Antibody Fv against an actinomycete response regulator: edits at the interface, trial by trial

The binder covers a mostly helical surface of its target, a response regulator transcription factor from Actinomycetes; the sequence used may be only one domain of the protein. The surface has two characters. One side is charged, with arginines close to a glutamate. The other is made of small and greasy residues, edged by a few polar ones. The binder is an antibody Fv, a heavy and a light variable domain, written here with the prefixes H: and L:. Residues without a prefix belong to the target. Numbering runs straight along each chain as shown, so it does not follow the usual antibody schemes.

Target sequence: MGAGRRVIDPELAMSAWEIGDNPLTRREVEVLGLVAAGAETGQIATATNLSVGTVRNYLTTIVNKLGARNRIDALRTARENGWL

Starting binder: VH: EVQLVESGPALVKPTQTLTLTCSFSGFSLSTSLVRVSWIRQPPGKALEWLALIIVFENGDYITYSSSLKTRLTISKDTSKSQVVLTMTNMDPVDTATYYCARQERFRGSTGTIFDLWGRGTLVTVSS VL: QPVLTQPPSASGTPGQRVTISCSGSSSNFGDYEVSWYQQVPGTAPKLLIYGNSKRPSGVPDRFSGSKSATSASLAISGLQSEDEADYYCAAPGVSSSFTVVFGGGTKLTVL

Structure prediction before any mutation:
């Protein structure tokens, strides 16, 4: 083990985890969760009582926020980080 | 024409697991988006929301009451047009009428709204 | 989780106007949509008002709802004996728009 290697401060890790290290808003998490459940855009709109256009805007925002190539990649990124 | 009917045991002993079934007639879980919740009501007391399942053709989305989520499991059986609720470690305070309820999309509303309720089934938890 | 507070009881005579209040404990209560349910004793609840003030088909226009930053109100004008029931307000929980919290209920007696 290399001497001088930093160990992540447990208090900082707990604080970052609790204070919403998640870049997604509550509504964005719900929309992406419906994608994970196999819902198509129209089904998401119905489930959330949003317009199809609004759902598409949410999905574009999520993809951009996560630096993903597409919604499947966004879903993988979110799962890997525990944001779902 | 469209109905929900709850079924399950009338009597459960403390610590046992309760299994309730919500059966649908007049529509199919496999062909349209359906949102179904379980709600309970202890005798003479208020309504309490327990869980939601949103059923899609190729999947589902599930959420639970935060206070009860460790004890609840909701699932679907599309071949039987049923939704199933399981609640573990029953206690006398869980004595209640259990309802299943469907929600539909309403114009001008973004909230969860229950437009169709089953008749309810009373579950008594007693030794 | 928000708490929705309703008076435990209310009463009126036929023809009167009665209001039932629903106040939220959360500072965000003004952002929540409120719905109302009527429950005749021994029966399942029935949707009465949604989206703060909207009536589903089949609900008479003597039922009306309103909402402020801190409270919601159900008003029943032209009170009838069949209006004797329990009334519940409901709102979404704070953690998800898919969750629901019910008020404690108000027993309305028609004298």
């Amino acid at each position: 083990m290399g001497a001088g290697r930093r160990v992540i401060d447990p208090e900082l890790a707990m604080s970052a985890w609790e204070i919403g290290d998640n870049p997604l808003t509550r509504r964005e998490v719900e929309v992406l969760g419906l994608v994970a459940a196999g819902a198509e855009t129209g089904q998401i709109a119905t489930a959330t009582n949003l317009s199809v256009g609004t759902v598409r805007n949410y999905l574009t925002t999520i993809v951009n926020k996560l630096g993903a190539r597409n919604r499947i990649d966004a879903l993988r990124t979110a799962r890997e980080n525990g944001w779902l | 024409e469209v109905q929900l009917v709850e079924s399950g045991p009338a009597l459960v002993k403390p610590t046992q697991t309760l299994t309730l079934t919500c059966s649908f007639s007049g529509f199919s879980l496999s062909t349209s988006l359906v949102r179904v919740s379980w709600i309970r009501q202890p005798p003479g007391k208020a309504l309490e929301w327990l869980a939601l399942i949103i059923v899609f053709e190729n999947g589902d989305y599930i959420t639970y009451s935060s206070s009860l989520k460790t004890r609840l499991t909701i699932s679907k059986d599309t071949s039987k047009s049923q939704v199933v609720l399981t609640m573990t470690n029953m206690d006398p305070v869980d004595t209640a009428t259990y309802y299943c309820a469907r929600q539909e999309r309403f114009r001008g509303s973004t909230g969860t709204i229950f437009d169709l309720w089953g008749r309810g089934t009373l579950v008594t938890v007693s030794s | 989780q928000p708490v929705l507070t309703q008076p435990p009881s209310a009463s009126g005579t036929p023809g009167q106007r009665v209001t039932i209040s629903c106040s939220g404990s959360s500072s965000n209560f003004g952002d929540y949509e409120v719905s109302w349910y009527q429950q005749v004793p021994g029966t399942a609840p029935k949707l009465l008002i949604y989206g703060n003030s909207k009536r589903p088909s089949g609900v008479p226009d003597r039922f009306s709802g309103s909402k402020s930053a801190t409270s919601a109100s159900l008003a029943i004008s032209g009170l009838q004996s069949e209006d004797e029931a329990d009334y519940y307000c409901a709102a979404p929980g704070v953690s998800s728009s898919f969750t629901v919290v019910f008020g404690g209920g108000t027993k309305l007696t028609v004298l």

Nothing here has been tested at the bench: the structures and the effects on binding are all computed by a model.

In the starting model, the light chain's third loop (CDR-L3) faces the charged side, around target residues Arg26, Arg27 and Glu30. The heavy chain's first two loops (CDR-H1 and CDR-H2) cover Gly33, Leu34, Ala37, Ala39, Gln43, Thr46 and Ala47, and its third loop (CDR-H3) reaches Thr46 and Asn49. Each trial below edits the incumbent, the best design so far, and an edit is carried forward only if the incumbent changes.

Trial 1, aspartate in place of H:Phe56 — predicted effect: unfavorable for binding. H:Phe56 sits in CDR-H2, where its ring rests against Leu34, Ala37, Ala39 and Gln43 of the target. The model gives no trustworthy placement for the aspartate, so its new contacts cannot be described. A likely reason is that a small, negatively charged side chain is a poor replacement for a greasy ring on a largely nonpolar patch. The incumbent keeps H:Phe56.

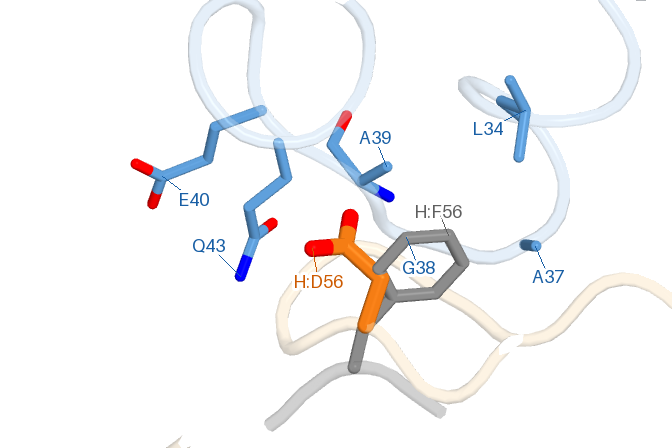
Aspartate in place of H:Phe56, with the old side chain in gray, the new one in orange and target residues including Leu34, Ala37, Ala39 and Gln43 in blue. These views use one predicted model apiece and draw its polar contacts as dashes; the text goes by what most predictions agree on, which may be fewer bonds.

Trial 2 makes two edits: histidine in place of H:Arg35 and arginine in place of L:Ser97. Next to the incumbent, this variant is predicted to bind the target worse. H:Arg35, in CDR-H1, hydrogen-bonds through its side chain to the backbone of Ala47 and also to Asn49. L:Ser97, in CDR-L3, hydrogen-bonds to Arg27 and Glu30, with a further hydrogen bond from its own backbone to Glu30. Neither replacement is placed with confidence. An arginine at L:97 would bring positive charge near the target's own arginines, which may hurt, but the two edits cannot be judged separately. Both are dropped.

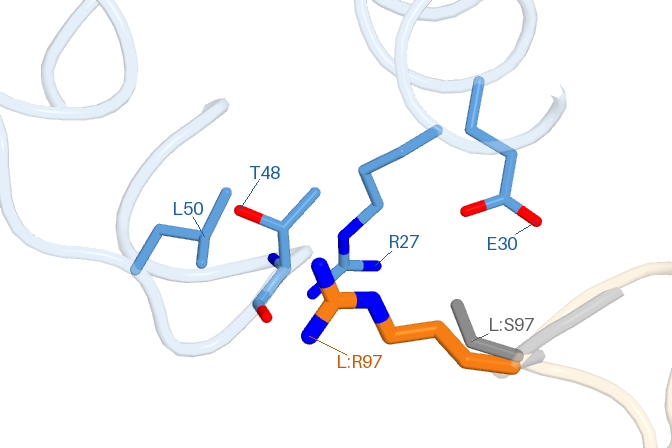
Arginine in place of L:Ser97, shown with target residues Arg27, Glu30, Thr48 and Leu50.

Trial 3 combines tyrosine in place of H:Phe56 with glycine in place of L:Ser96. The interaction with the target is predicted to be weakened. Before the edits, H:Phe56 covers Leu34, Ala37, Ala39 and Gln43, while L:Ser96, in CDR-L3, hydrogen-bonds to Glu30. Glycine has no side chain with which to make that bond, and tyrosine adds a polar hydroxyl to a ring that lies on mostly nonpolar residues. Either change could contribute; the trial does not say which matters, and the model is unsure where both new residues sit. The incumbent stands.

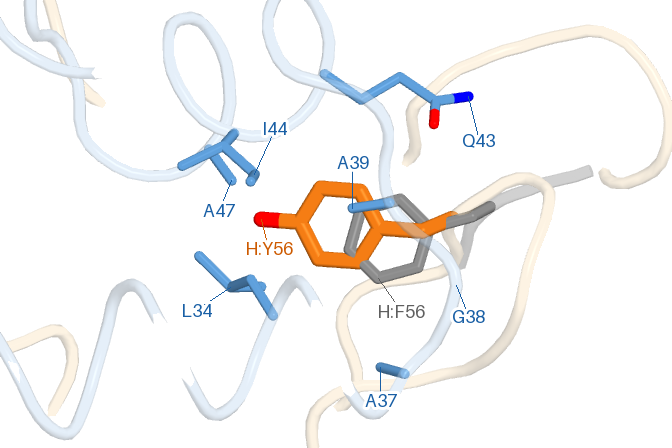
Tyrosine in place of H:Phe56, shown with target residues including Leu34, Ala37, Ala39, Gln43 and Ala47.

Trial 4 tests glycine in place of H:Arg35. With this edit, the association of the binder with the target is predicted to deteriorate. This time the CDR-H1 position is changed alone. The arginine's side chain holds the backbone of Ala47 and also bonds to Asn49; glycine has nothing to offer in its place, and the model settles on no clear position for it. Losing those hydrogen bonds is the simplest explanation. H:Arg35 stays in the incumbent.

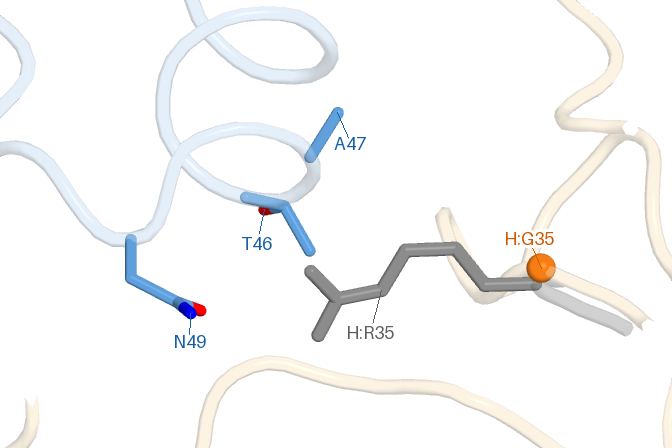
Glycine in place of H:Arg35, shown with target residues Thr46, Ala47 and Asn49.

Trial 5, asparagine in place of L:Ser97 — predicted effect: favorable for binding. The serine bonds to Arg27 and Glu30. The asparagine bonds to Arg26 and Glu30 instead, keeps the backbone hydrogen bond to Glu30, and also lies against that glutamate. Its neighbor L:Ser96 now touches Glu30 as well. Asparagine is larger than serine but still polar and uncharged, so it can plausibly serve both the arginine and the glutamate. The edit is carried forward.

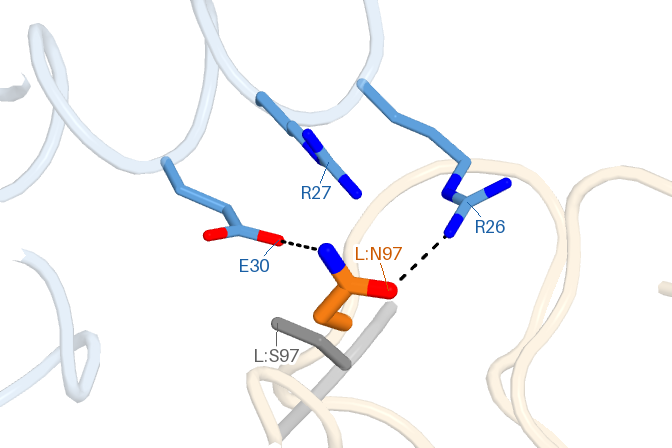
Asparagine in place of L:Ser97, shown with target residues Arg26, Arg27 and Glu30.

Trial 6 tests phenylalanine in place of H:Leu33. Next to the incumbent, the variant is predicted to bind the target far worse. H:Leu33 is a CDR-H1 residue that nestles against Gln43 and Thr46. The new ring has no reliable position in the model. Both side chains are greasy, so loss of hydrophobic character is not the issue; more likely, a flat aromatic ring does not suit the space that the branched leucine fills. The leucine is retained.

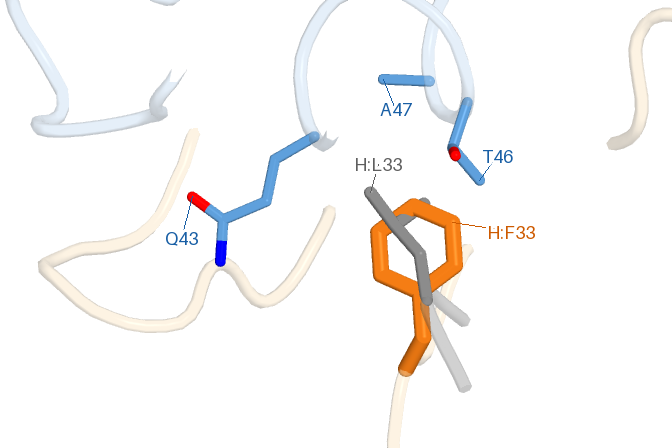
Phenylalanine in place of H:Leu33, shown with target residues Gln43, Thr46 and Ala47.

Trial 7 tests tyrosine in place of H:Arg105. The interaction with the target is predicted to be strengthened. This CDR-H3 arginine leans on Thr46; the tyrosine shifts to Thr48 and Asn49, and H:Arg35 now also touches Ala47. An aromatic ring with a hydroxyl can pack and still tolerate polar neighbors, which may be why it does better here than a long charged chain. Tyrosine at H:105 joins the incumbent.

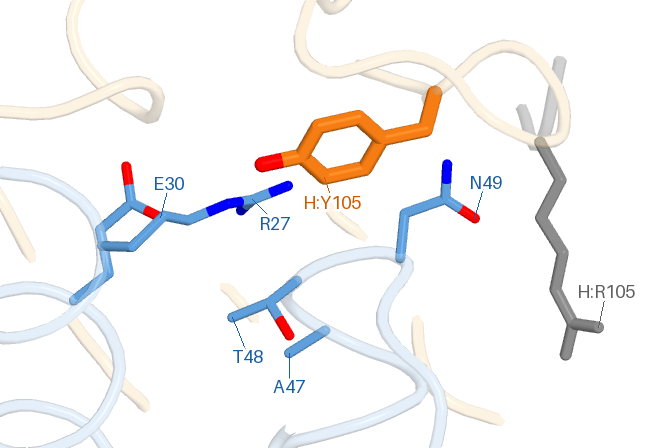
Tyrosine in place of H:Arg105, shown with target residues Arg27, Glu30, Ala47, Thr48 and Asn49.

Trial 8 pairs lysine in place of H:Ile54 with leucine in place of H:Tyr61. With these edits, the association with the target is predicted to deteriorate badly. Both positions are in CDR-H2. H:Ile54 lies against Ala47, and H:Tyr61 against Gly33 and Leu34. Neither new side chain is modelled with confidence. Lysine sets a charge where a greasy residue met an alanine, and leucine gives up an aromatic ring, but the share of each in the loss is unknown. The incumbent keeps both original residues.

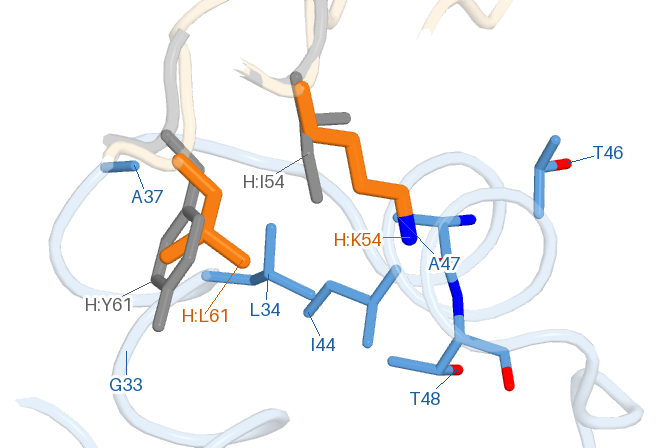
Lysine in place of H:Ile54 and leucine in place of H:Tyr61, shown with target residues including Gly33, Leu34, Thr46 and Ala47.

Trial 9, aspartate in place of L:Asn97 — predicted effect: unfavorable for binding. The asparagine hydrogen-bonds to Arg26, and its backbone bonds to Glu30. The aspartate keeps the backbone bond and turns the contact with Arg26 into a salt bridge, yet it also places a negative charge close to the negative Glu30. That repulsion probably costs more than the salt bridge returns. Away from the edit, the backbone hydrogen bond from H:Ser109 to Asn49 disappears. Asparagine remains at L:97.

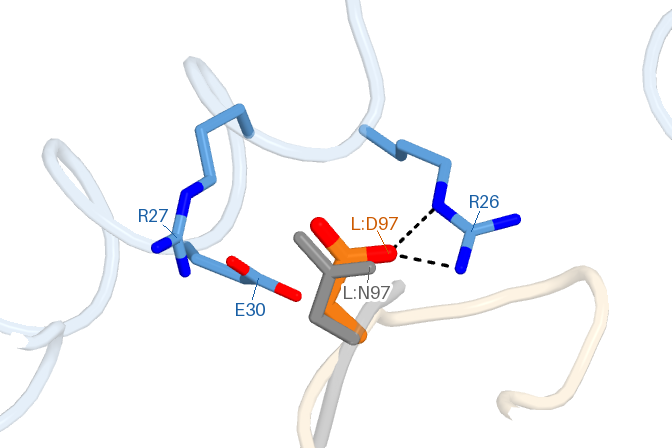
Aspartate in place of L:Asn97, shown with target residues Arg26, Arg27 and Glu30.

Trial 10 tests glutamate in place of H:Ser109. Next to the incumbent, the variant is predicted to bind the target better. The residue is in CDR-H3 and meets Asn49 through a hydrogen bond from its own backbone, both before and after the edit. The glutamate side chain makes no listed contact of its own, so the interface does not explain the gain. The edit is carried forward all the same.

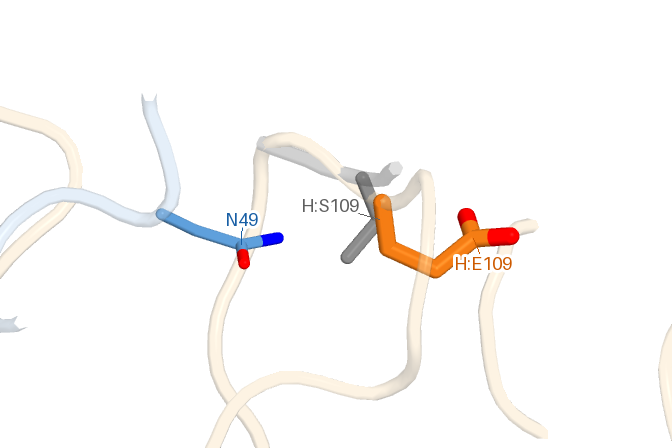
Glutamate in place of H:Ser109, shown with target residue Asn49.

Trial 11 tests histidine in place of H:Leu33. The interaction with the target is predicted to be greatly weakened. The leucine is in contact with Gln43, Thr46 and Ala47, and the model cannot place the histidine with any certainty. As with phenylalanine, a flat ring replaces a branched aliphatic chain, and this one is polar too. H:Leu33 stays.

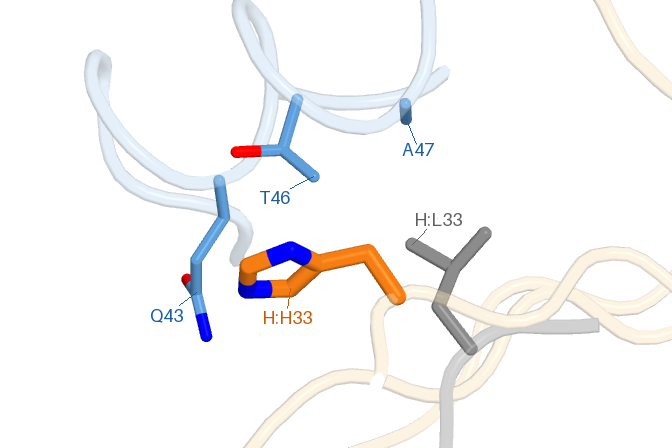
Histidine in place of H:Leu33, shown with target residues Gln43, Thr46 and Ala47.

Trial 12 joins valine in place of H:Arg35 to arginine in place of L:Phe98. With these edits, the association is predicted to deteriorate sharply. H:Arg35 now bonds through its side chain to the backbone of Thr46 and Ala47, and L:Phe98, in CDR-L3, covers Glu30, Leu34, Ala47 and Thr48. Valine's side chain cannot form hydrogen bonds, and arginine swaps a greasy ring for a charged chain. Both losses are plausible causes, but the trial does not separate them, and neither new residue has a dependable pose. Both edits are left out.

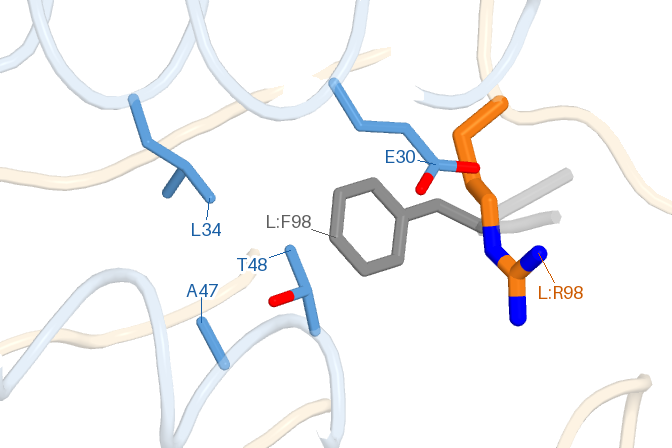
Arginine in place of L:Phe98, shown with target residues Glu30, Leu34, Ala47 and Thr48.

Trial 13, isoleucine in place of H:Phe106 and aspartate in place of L:Gly93 — predicted effect: strongly unfavorable for binding. H:Phe106, in CDR-H3, only grazes Asn49, and the isoleucine does the same. L:Gly93, in CDR-L3, makes a backbone hydrogen bond to Arg26 that survives the change. The one listed loss is elsewhere: L:Ser96 no longer rests on Glu30. That seems too little to account for so large a drop, and the cause stays open. The incumbent is unchanged.

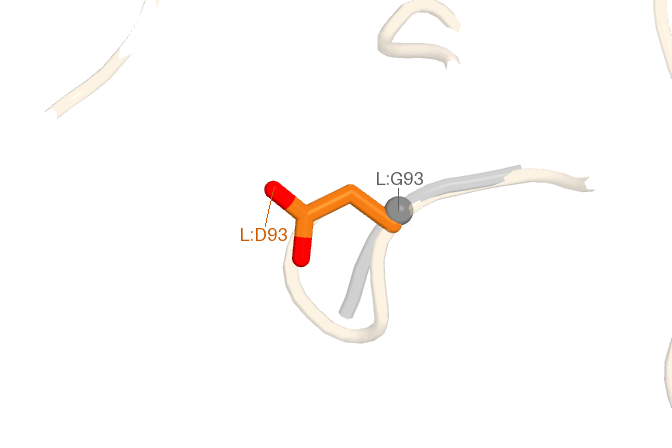
Aspartate in place of L:Gly93, with no target residue close enough to be drawn.

Trial 14 tests aspartate in place of H:Gly108. Next to the incumbent, the variant is predicted to bind the target about equally well. This CDR-H3 position lies at the margin of the contact, just touching Asn49 with either residue. Nearby, H:Arg107 gains a backbone hydrogen bond to Asn49, with no clear benefit overall. A side chain this peripheral may simply have little influence. The glycine is kept.

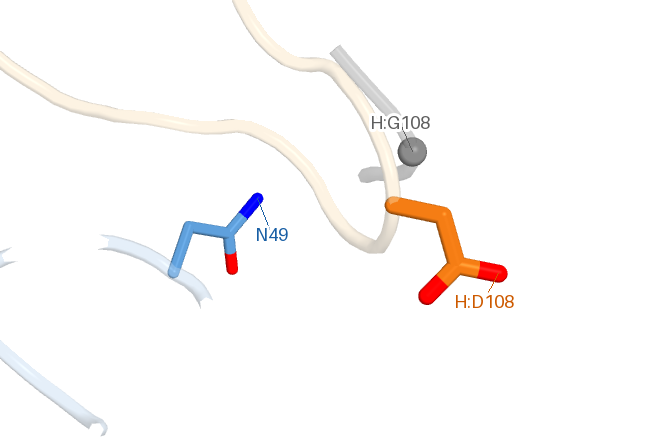
Aspartate in place of H:Gly108, shown with target residue Asn49.

Trial 15 brings together methionine in place of L:Tyr32 and histidine in place of L:Ser96. The interaction with the target is predicted to be strengthened. L:Tyr32, in CDR-L1, lies against Arg26, whereas the methionine has only a marginal contact there. At L:96 the backbone hydrogen bond to Arg26 persists, and the histidine reaches over Val29 as well as Glu30. L:Phe98 loses its contact with Ala47. The larger surface of histidine may outweigh these losses, though the edits were not tried apart. Both enter the incumbent.

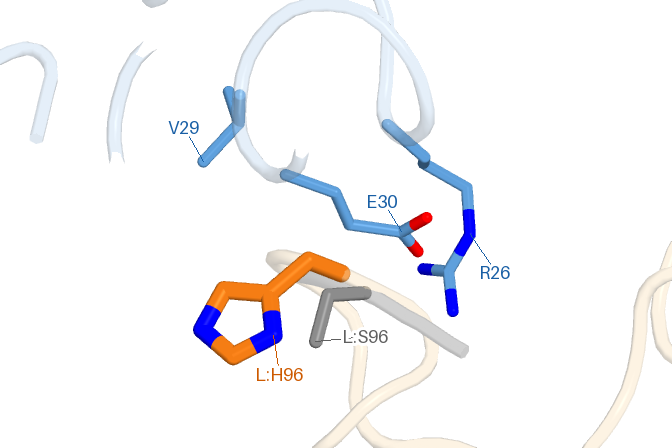
Histidine in place of L:Ser96, shown with target residues Arg26, Val29 and Glu30.

Trial 16 tests tyrosine in place of H:Leu33. With this edit, the association with the target is predicted to deteriorate severely. The leucine again touches Gln43, Thr46 and Ala47, and the tyrosine finds no convincing position. It is another aromatic ring where the branched aliphatic chain fits, which agrees with the phenylalanine and histidine results. The leucine remains.

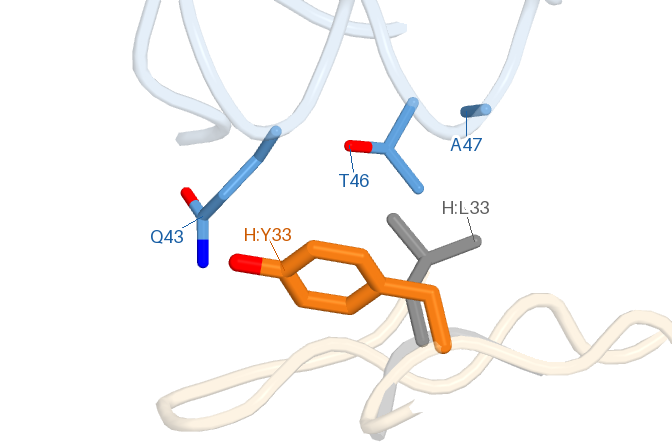
Tyrosine in place of H:Leu33, shown with target residues Gln43, Thr46 and Ala47.

Trial 17, glycine in place of H:Asn58 and leucine in place of L:Asn28 — predicted effect: favorable for binding. H:58 is in CDR-H2 and L:28 in CDR-L1, and neither has a steady contact with the target before or after. The contacts therefore give no reason for the gain, nor do they show which edit brings it. Both are carried forward.

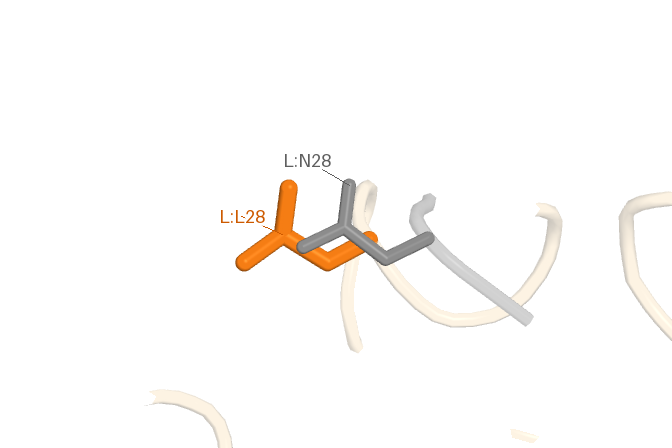
Leucine in place of L:Asn28, with no target residue close enough to be drawn.

Trial 18 tests glutamate in place of H:Tyr105. Next to the incumbent, the variant is predicted to bind the target far worse. By now the tyrosine hydrogen-bonds to Arg27 and Glu30, lies against both and Thr48, and makes a backbone hydrogen bond to Asn49. The glutamate keeps only a packing contact with Asn49, while H:Arg35 picks up one with Ala47. Losing the ring, and bringing negative charge toward Glu30, likely explains the drop. Tyrosine stays at H:105.

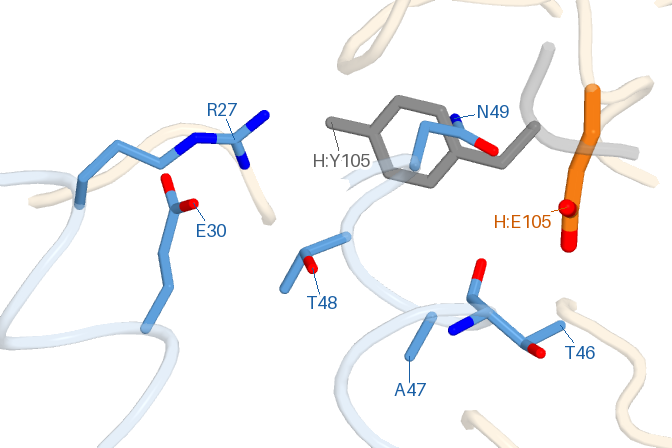
Glutamate in place of H:Tyr105, shown with target residues including Arg27, Glu30, Thr48 and Asn49.

The overall best is therefore the design from trial 17. It carries glycine at H:58, tyrosine at H:105, glutamate at H:109, leucine at L:28, methionine at L:32, histidine at L:96 and asparagine at L:97. It is predicted to bind far better than the starting design, and the model is confident of its interface.

Final binder: VH: EVQLVESGPALVKPTQTLTLTCSFSGFSLSTSLVRVSWIRQPPGKALEWLALIIVFEGGDYITYSSSLKTRLTISKDTSKSQVVLTMTNMDPVDTATYYCARQEYFRGETGTIFDLWGRGTLVTVSS VL: QPVLTQPPSASGTPGQRVTISCSGSSSLFGDMEVSWYQQVPGTAPKLLIYGNSKRPSGVPDRFSGSKSATSASLAISGLQSEDEADYYCAAPGVSHNFTVVFGGGTKLTVL

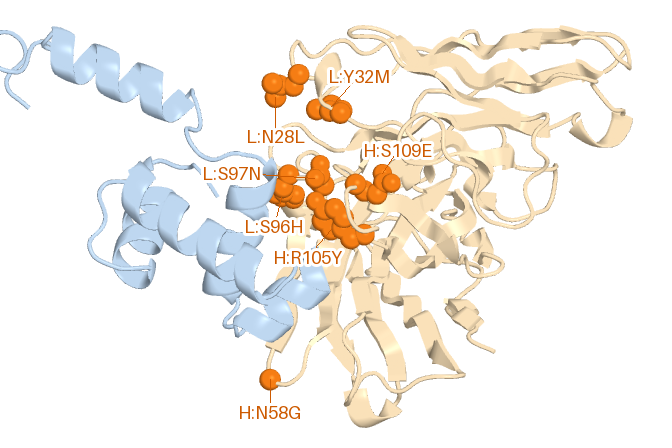
The whole final complex, with the target in pale blue, the binder in pale orange and the side chains that differ from the start as orange spheres.

What this target wants from a binder, as far as the predictions go, follows the two characters of its surface. Over Gln43, Thr46 and Ala47, they favor leucine at H:33, and phenylalanine, histidine and tyrosine all fare far worse there. Beside it, they favor arginine at H:35, whose side chain bonds to the target's backbone: glycine alone is worse, and histidine and valine also fail, though each came with a second edit. Over Ala37, Ala39 and Gln43, a greasy ring at H:56 is favored and aspartate is not; the case against tyrosine is less certain, because it was paired. H:Ile54, H:Tyr61 and L:Phe98 also cover nonpolar ground, and the predictions advise against putting lysine, leucine and arginine there respectively, again with the doubt that belongs to paired edits.

Around Arg26, Arg27 and Glu30, the predictions favor side chains that can live with both charges. Asparagine at L:97 does better than serine or aspartate, and arginine failed there in a pair. Tyrosine at H:105 does better than arginine and far better than glutamate. Histidine at L:96 looks useful for its reach over Val29 and Glu30, but it was tested only together with the change at L:32. The main thing to avoid here is added negative charge close to Glu30.

Finally, not every predicted gain comes from a visible contact. Glutamate at H:109 and the pair at H:58 and L:28 help for reasons the interface does not show, so they are better treated as observations about this design than as rules for the next one.